Nanobody variants against a Rummeliibacillus AHH domain-containing protein

The target is an AHH domain-containing protein from Rummeliibacillus, or possibly one domain of it: MAKVESKSGGKPLQKHHYATNKSKTYTHQLENVTKKYGLELDDTWNKELLPHQGRHPNAYHEYVLDRINEYDAIARGNKEIFLELFEGLKSEVRENPDMLYKEYWLKKK

The starting binder is a nanobody (VHH) of 120 residues: QVQLVESGGGLVQAGGSLRLSCAASGFIKNLVLMAWYRQAPGKQRELVAAIWSDGRLTYADFVKGRFTISRGNAKNTVYLQMNSLSVEDTAVYYCATHELTTASRFELYWGQGTQVTVSS

The predicted pose of the binder on its target:
Amino acid sequence: MAKVESKSGGKPLQKHHYATNKSKTYTHQLENVTKKYGLELDDTWNKELLPHQGRHPNAYHEYVLDRINEYDAIARGNKEIFLELFEGLKSEVRENPDMLYKEYWLKKK
Amino acid sequence: QVQLVESGGGLVQAGGSLRLSCAASGFIKNLVLMAWYRQAPGKQRELVAAIWSDGRLTYADFVKGRFTISRGNAKNTVYLQMNSLSVEDTAVYYCATHELTTASRFELYWGQGTQVTVSS
């Protein structure tokens, strides 16, 4: 173990939709892609209990949409390929939880 | 720079077979999968078959056991053995590689395509 993360007790475990199902701006765009694969945003492929709190920035949602469009271009309708690629995005967010907050995106400039 | 060159296309009668080859040149640091796609006139490009870096194979539903993707002894070559061809298989076939460049982003490299024409 290279380091100890002490934040496990700092934020509540809450259900996280990696691709948001609660945004007037983004949800429809996300569903336009995922429905081609027979995937619903409220299903287990898109959800995980994570220590997080609060609303997530538009930049995060835009990032997810960009990734989903890339995965769709690769998978071309093949569900197994799409889901496997999406697991990479999930791992990125798990390993970089700061992505869920605006400070991360302001510093990336 | 990665370059992909397809070969093995041509004219074949329905029921026949063709074997496509794709040779990659250049360096691919984090290869994730190599794949064959096809595009018929007026249609969008669609996945045919893929071989993952760990050896897993993925096929489109329309393949129905007729095609086999494989990797050559040299890791820079991928093949598509196509059997029981029908006129619906007529298309330009493209080889592609997908390199992982960040935790979740890919770089996509395409070959120039090779024409497969199946006559009845």

The site is a mostly helical surface running from target Y63 to E92. It includes hydrophobic I74, I81, L85 and L89, acidic D66, E70, E80, E84 and E92, basic R67, and a loop carrying R76 and N78. The nanobody meets it with CDR2, CDR3 and part of the framework. Numbering is sequential along each chain and follows no antibody scheme. All structures and outcomes here are computed, and none is confirmed by experiment. Each candidate makes one substitution in the baseline, the best design so far.

The first candidate is F106L. In CDR3, F106 rests against target E70, Y71, I74 and L85, and its backbone hydrogen bonds to E70. One would expect this variant to bind more weakly than the baseline. No reliable bound structure emerges. Leucine is still hydrophobic, so the flat shape of the ring may be what is missed.

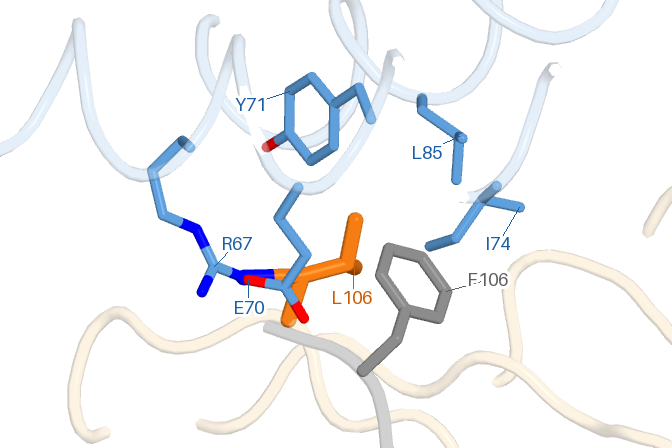
F106L beside target R67, E70, Y71, I74 and L85, with the old side chain in gray, the new one in orange and target residues in blue. These views use one predicted model apiece and draw its polar contacts as dashes; some don't hold up in repeat predictions, and the text doesn't count them.

S53T adds a methyl group to a CDR2 serine that has no consistent contact with the target. The predicted consequence is that binding worsens. The nanobody's placement becomes uncertain, and the contacts do not explain why.

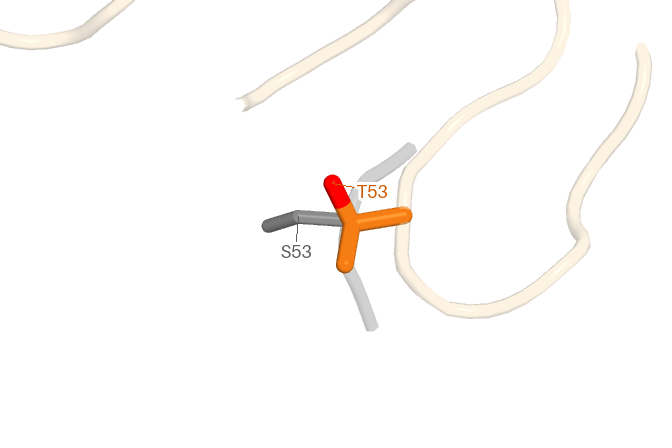
S53T, with no target residue near enough to draw.

S104A removes a CDR3 hydroxyl that hydrogen bonds to target Y63 and E92. The serine also touches target L89 and bonds to Y71 through its backbone. If we introduce alanine, we see looser binding in the prediction. The complex is poorly defined, plausibly because a methyl group cannot replace the hydroxyl's hydrogen bonds.

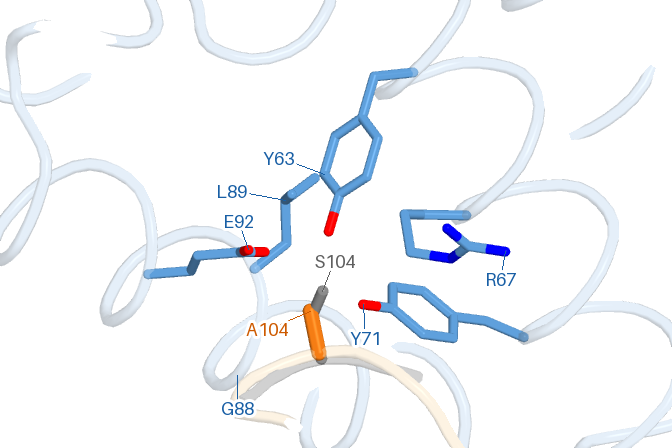
S104A among target Y63, R67, Y71, L89 and E92.

F106H puts an imidazole in place of the phenyl ring lying against target E70, Y71, I74 and L85. This variant is expected to bind about as tightly as the baseline, which keeps F106. Histidine retains the backbone bond to E70 and the contacts with I74 and L85, and adds a side-chain hydrogen bond to E70, while the Y71 contact goes. A flat aromatic ring seems to serve here even when it is polar.

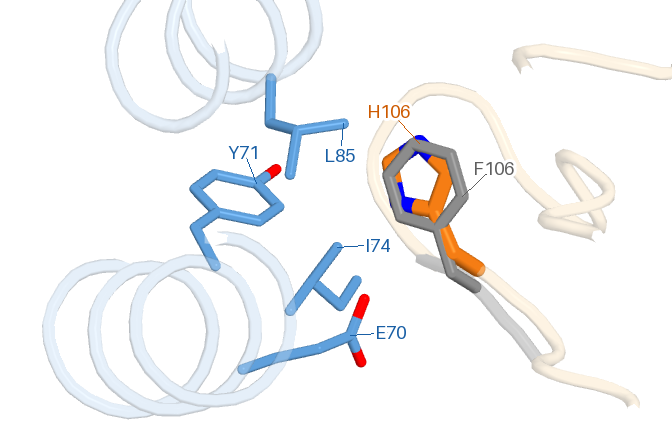
F106H with target E70, Y71, I74 and L85.

S104H replaces the serine bonded to target Y63, Y71 and E92 with a larger polar residue. Here, modelled binding worsens. There is no trustworthy arrangement from which to read contacts. Histidine can form hydrogen bonds, but its ring may not present them where this site can use them.

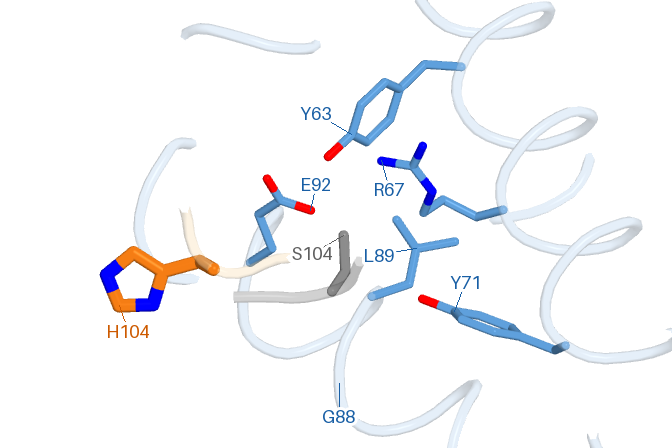
S104H laid onto the earlier design's pose, near target Y63, R67, Y71, L89 and E92.

F106N exchanges the ring that contacts target E70, Y71, I74 and L85 for a small amide. With asparagine in place, the prediction is looser binding, and the binding mode is left unresolved. Since histidine is tolerated and both leucine and asparagine fall short, an aromatic ring appears to matter more than polarity or hydrophobicity alone.

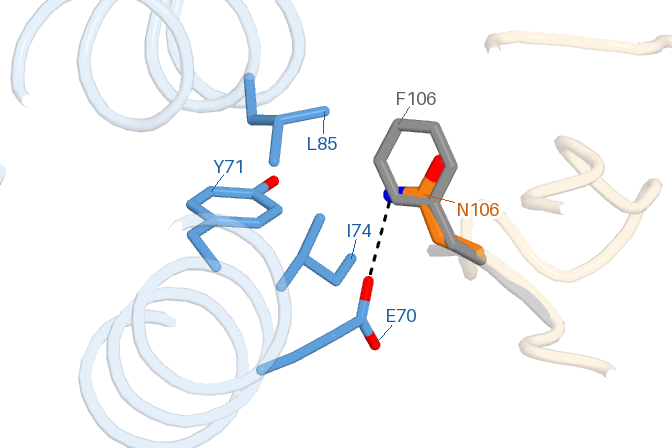
F106N with target E70, Y71, I74 and L85.

R56S shortens the CDR2 arginine that forms a salt bridge with target E84. One would expect a weaker hold on the target than the baseline has. The variant cannot be placed with confidence. Serine has neither the charge nor the reach of arginine, so loss of the salt bridge is the likely cost.

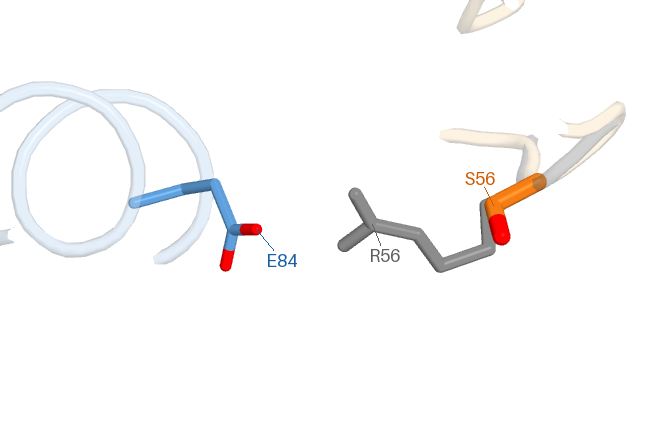
R56S laid onto the earlier design's pose, opposite target E84.

S104Y puts a phenol where serine bonds to target Y63, Y71 and E92 and touches L89. Predicted binding holds, and the baseline keeps S104. The tyrosine lies against target E92, hydrogen bonds to E95 and makes a backbone bond to R67, while binder A103 loses its contact with E92. The new interactions seem to offset the old. Both tolerated residues carry a hydroxyl, which alanine and histidine lack, though they use it on different partners.

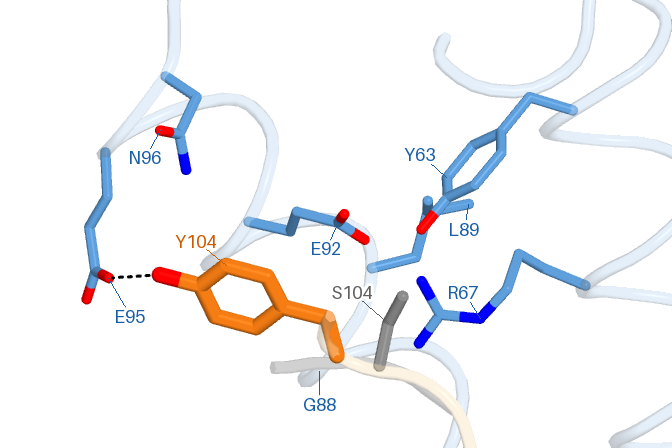
S104Y with target Y63, R67, L89, E92 and E95.

A103G removes the CDR3 methyl group that sits against target E92. If we introduce glycine, computed binding loosens, and no dependable complex results. The lost contact may be responsible, as may extra flexibility next to binder S104.

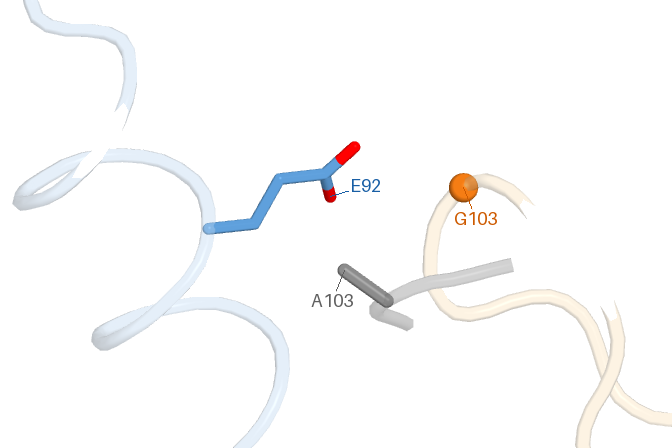
A103G laid onto the earlier design's pose, beside target E92.

T58V swaps a hydroxyl for a methyl on a CDR2 residue that leans against target I81. One would expect this variant to bind more tightly, and it becomes the baseline. Valine keeps the I81 contact, although binder L47 loses its own contact there. Threonine and valine are nearly the same shape, so the gain probably comes from offering isoleucine a wholly nonpolar neighbor.

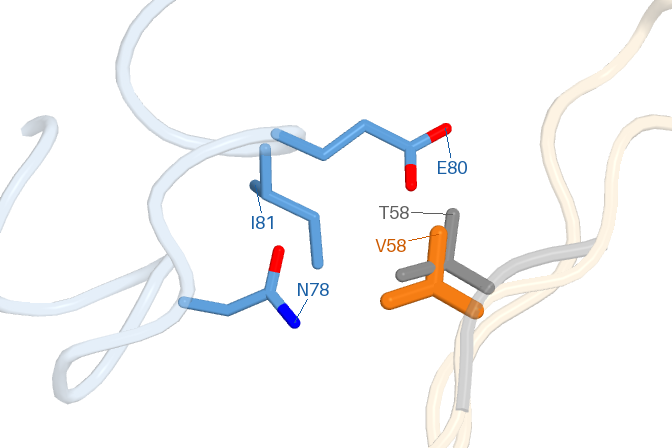
T58V with target N78, E80 and I81.

L100R places a positive charge at a CDR3 position where leucine makes no lasting contact with the target. Predicted binding improves greatly, and R100 joins V58 in the baseline. The arginine only grazes target G88, and the salt bridge from binder R105 to target D66 disappears, so the contacts do not account for the gain. Longer-range attraction to this acidic surface is one possibility.

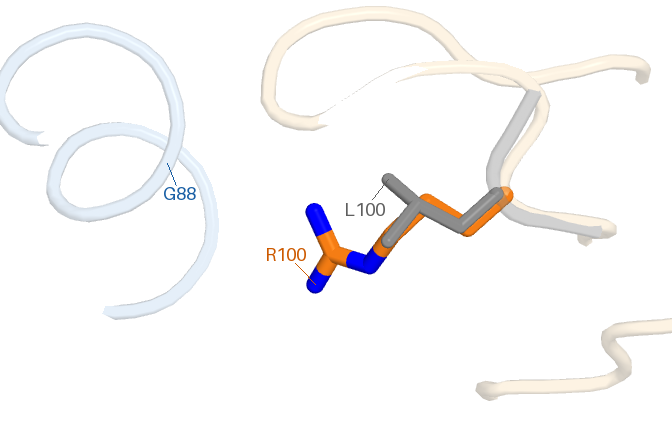
L100R near target G88.

R105G removes a CDR3 side chain that lies against target R67 despite their like charges. With glycine here, we see far looser binding in the model. G105 only brushes target R67 and E70. Elsewhere, binder L33 leaves target I81, binder L108 leaves target I74, and binder S104 loses a backbone bond to R67. These scattered losses suggest that the arginine helps seat the loop.

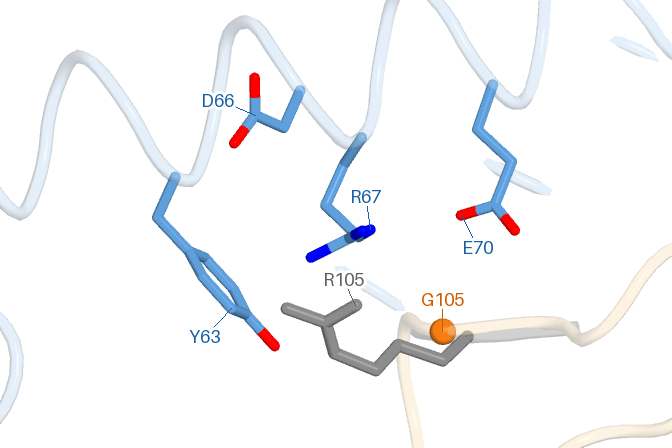
R105G with target Y63, D66, R67 and E70.

W52K replaces the CDR2 tryptophan covering target I81, E84 and L85 with lysine. The variant is expected to bind more weakly than the baseline. K52 forms salt bridges with target E80 and E84, but binder R56 loses its bridge to E84 and binder F106 its backbone bond to target E70. The new charge pairs apparently compete with an existing one and do not repay the loss of a broad nonpolar face.

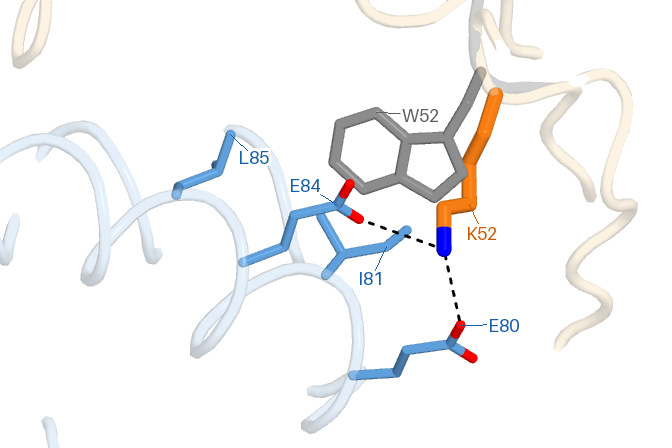
W52K with target E80, I81, E84 and L85.

R105S puts a small polar residue in place of the arginine alongside target R67. Computed binding worsens sharply, even though the serine hydrogen bonds to R67 and the like-charge pairing is gone. Serine is less flexible than glycine and also fares badly, so the likelier cause in both cases is the loss of arginine's length, its positive charge, or both.

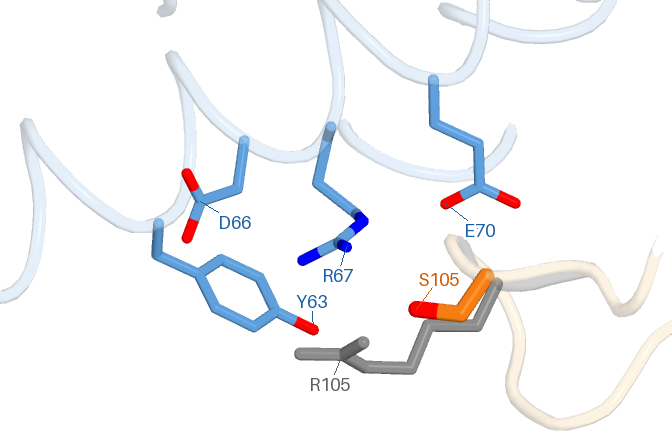
R105S with target Y63, D66, R67 and E70.

V58R brings a long, charged side chain to the position where valine meets target I81. If we introduce it, the prediction shows looser binding. The arginine touches target E80 and I81 but forms no salt bridge. Valine outranks both threonine and arginine, which suggests that this spot suits a compact nonpolar group.

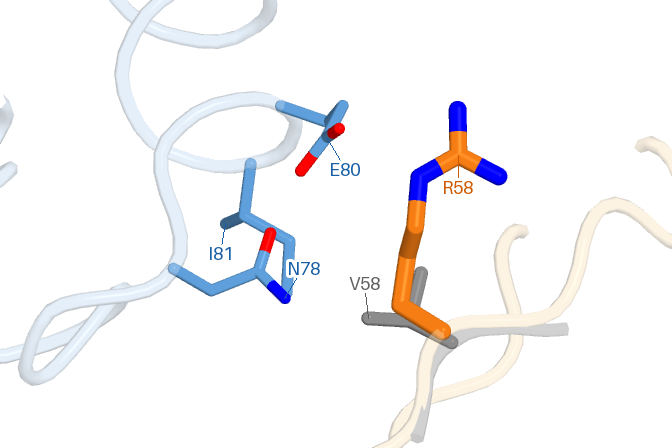
V58R with target N78, E80 and I81.

H98L changes a CDR3 histidine that rests on target I74. One would expect tighter binding than the baseline offers, and L98 is carried forward. Leucine keeps the I74 contact and binder L47 returns to target I81, while binder L33 and L108 lose touch with I81 and I74, respectively. As at position 58, an aliphatic side chain probably matches a target isoleucine better than a polar one does.

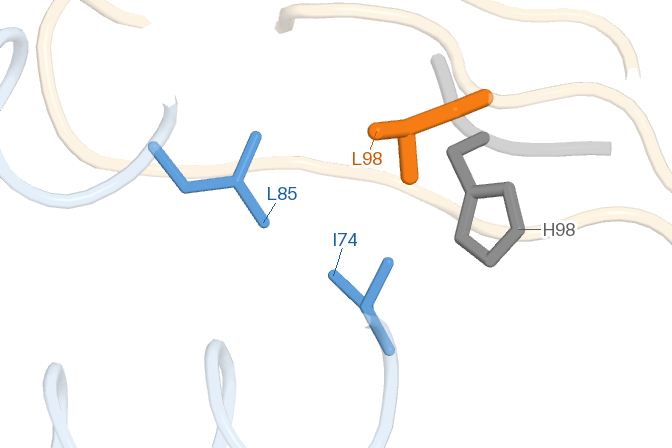
H98L with target I74 and L85.

Y59T shrinks a CDR2 tyrosine that makes only glancing contact with target N78. Modelled binding holds about level, and the baseline keeps Y59. Threonine skims N78 in much the same way, and binder L47 loses its contact with target I81. The ring seems to contribute little to the interface.

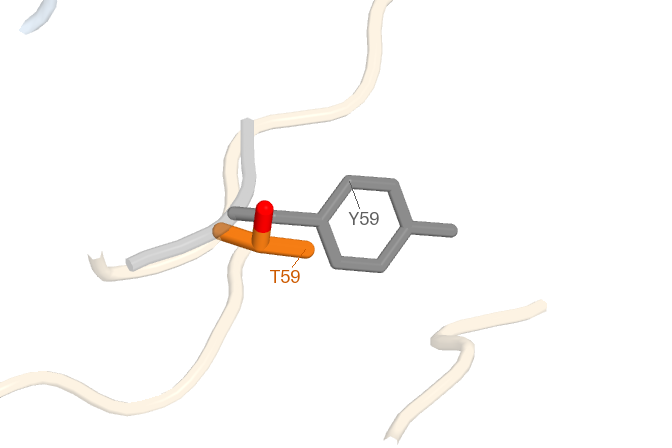
Y59T, with no target residue near enough to draw.

The best design overall carries T58V, H98L and L100R. Its interface is modelled with confidence, and it is predicted to bind far more tightly than the start. Its sequence is: QVQLVESGGGLVQAGGSLRLSCAASGFIKNLVLMAWYRQAPGKQRELVAAIWSDGRLVYADFVKGRFTISRGNAKNTVYLQMNSLSVEDTAVYYCATLERTTASRFELYWGQGTQVTVSS

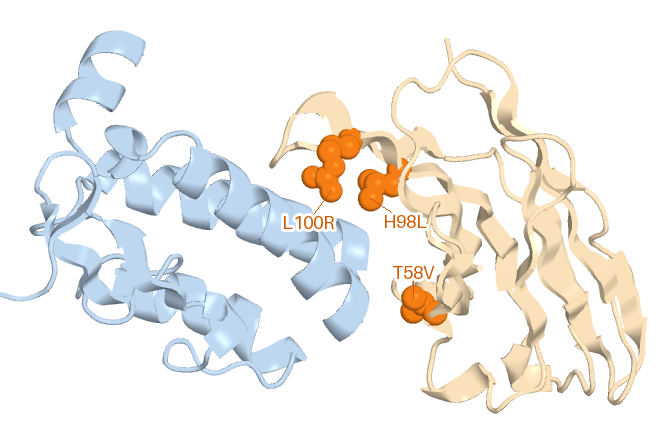
The whole final complex, with the target in pale blue, the binder in pale orange and the side chains that differ from the start as orange spheres.

The predictions favor a binder that covers target I74, I81 and L85 with nonpolar side chains of suitable shape: a broad tryptophan at 52, a compact valine at 58 and leucine at 98. Position 106 calls for an aromatic ring, with histidine doing about as well as phenylalanine. In the final model, framework Y37, R45 and L47 add contacts around the target loop at R76 and N78, though no candidate tests them.

Around this core, the predictions favor arginine at binder position 56 to pair with target E84, and arginine at 100 and 105, where the effects are large but poorly explained by direct contacts. They also favor alanine over glycine at 103, a hydroxyl-bearing serine or tyrosine at 104, and serine over threonine at 53, while 59 tolerates a smaller residue. They argue against shortening R56 or R105, removing the ring at 106, and trading nonpolar contact for positive charge at 52 or 58, even with acidic target residues close by.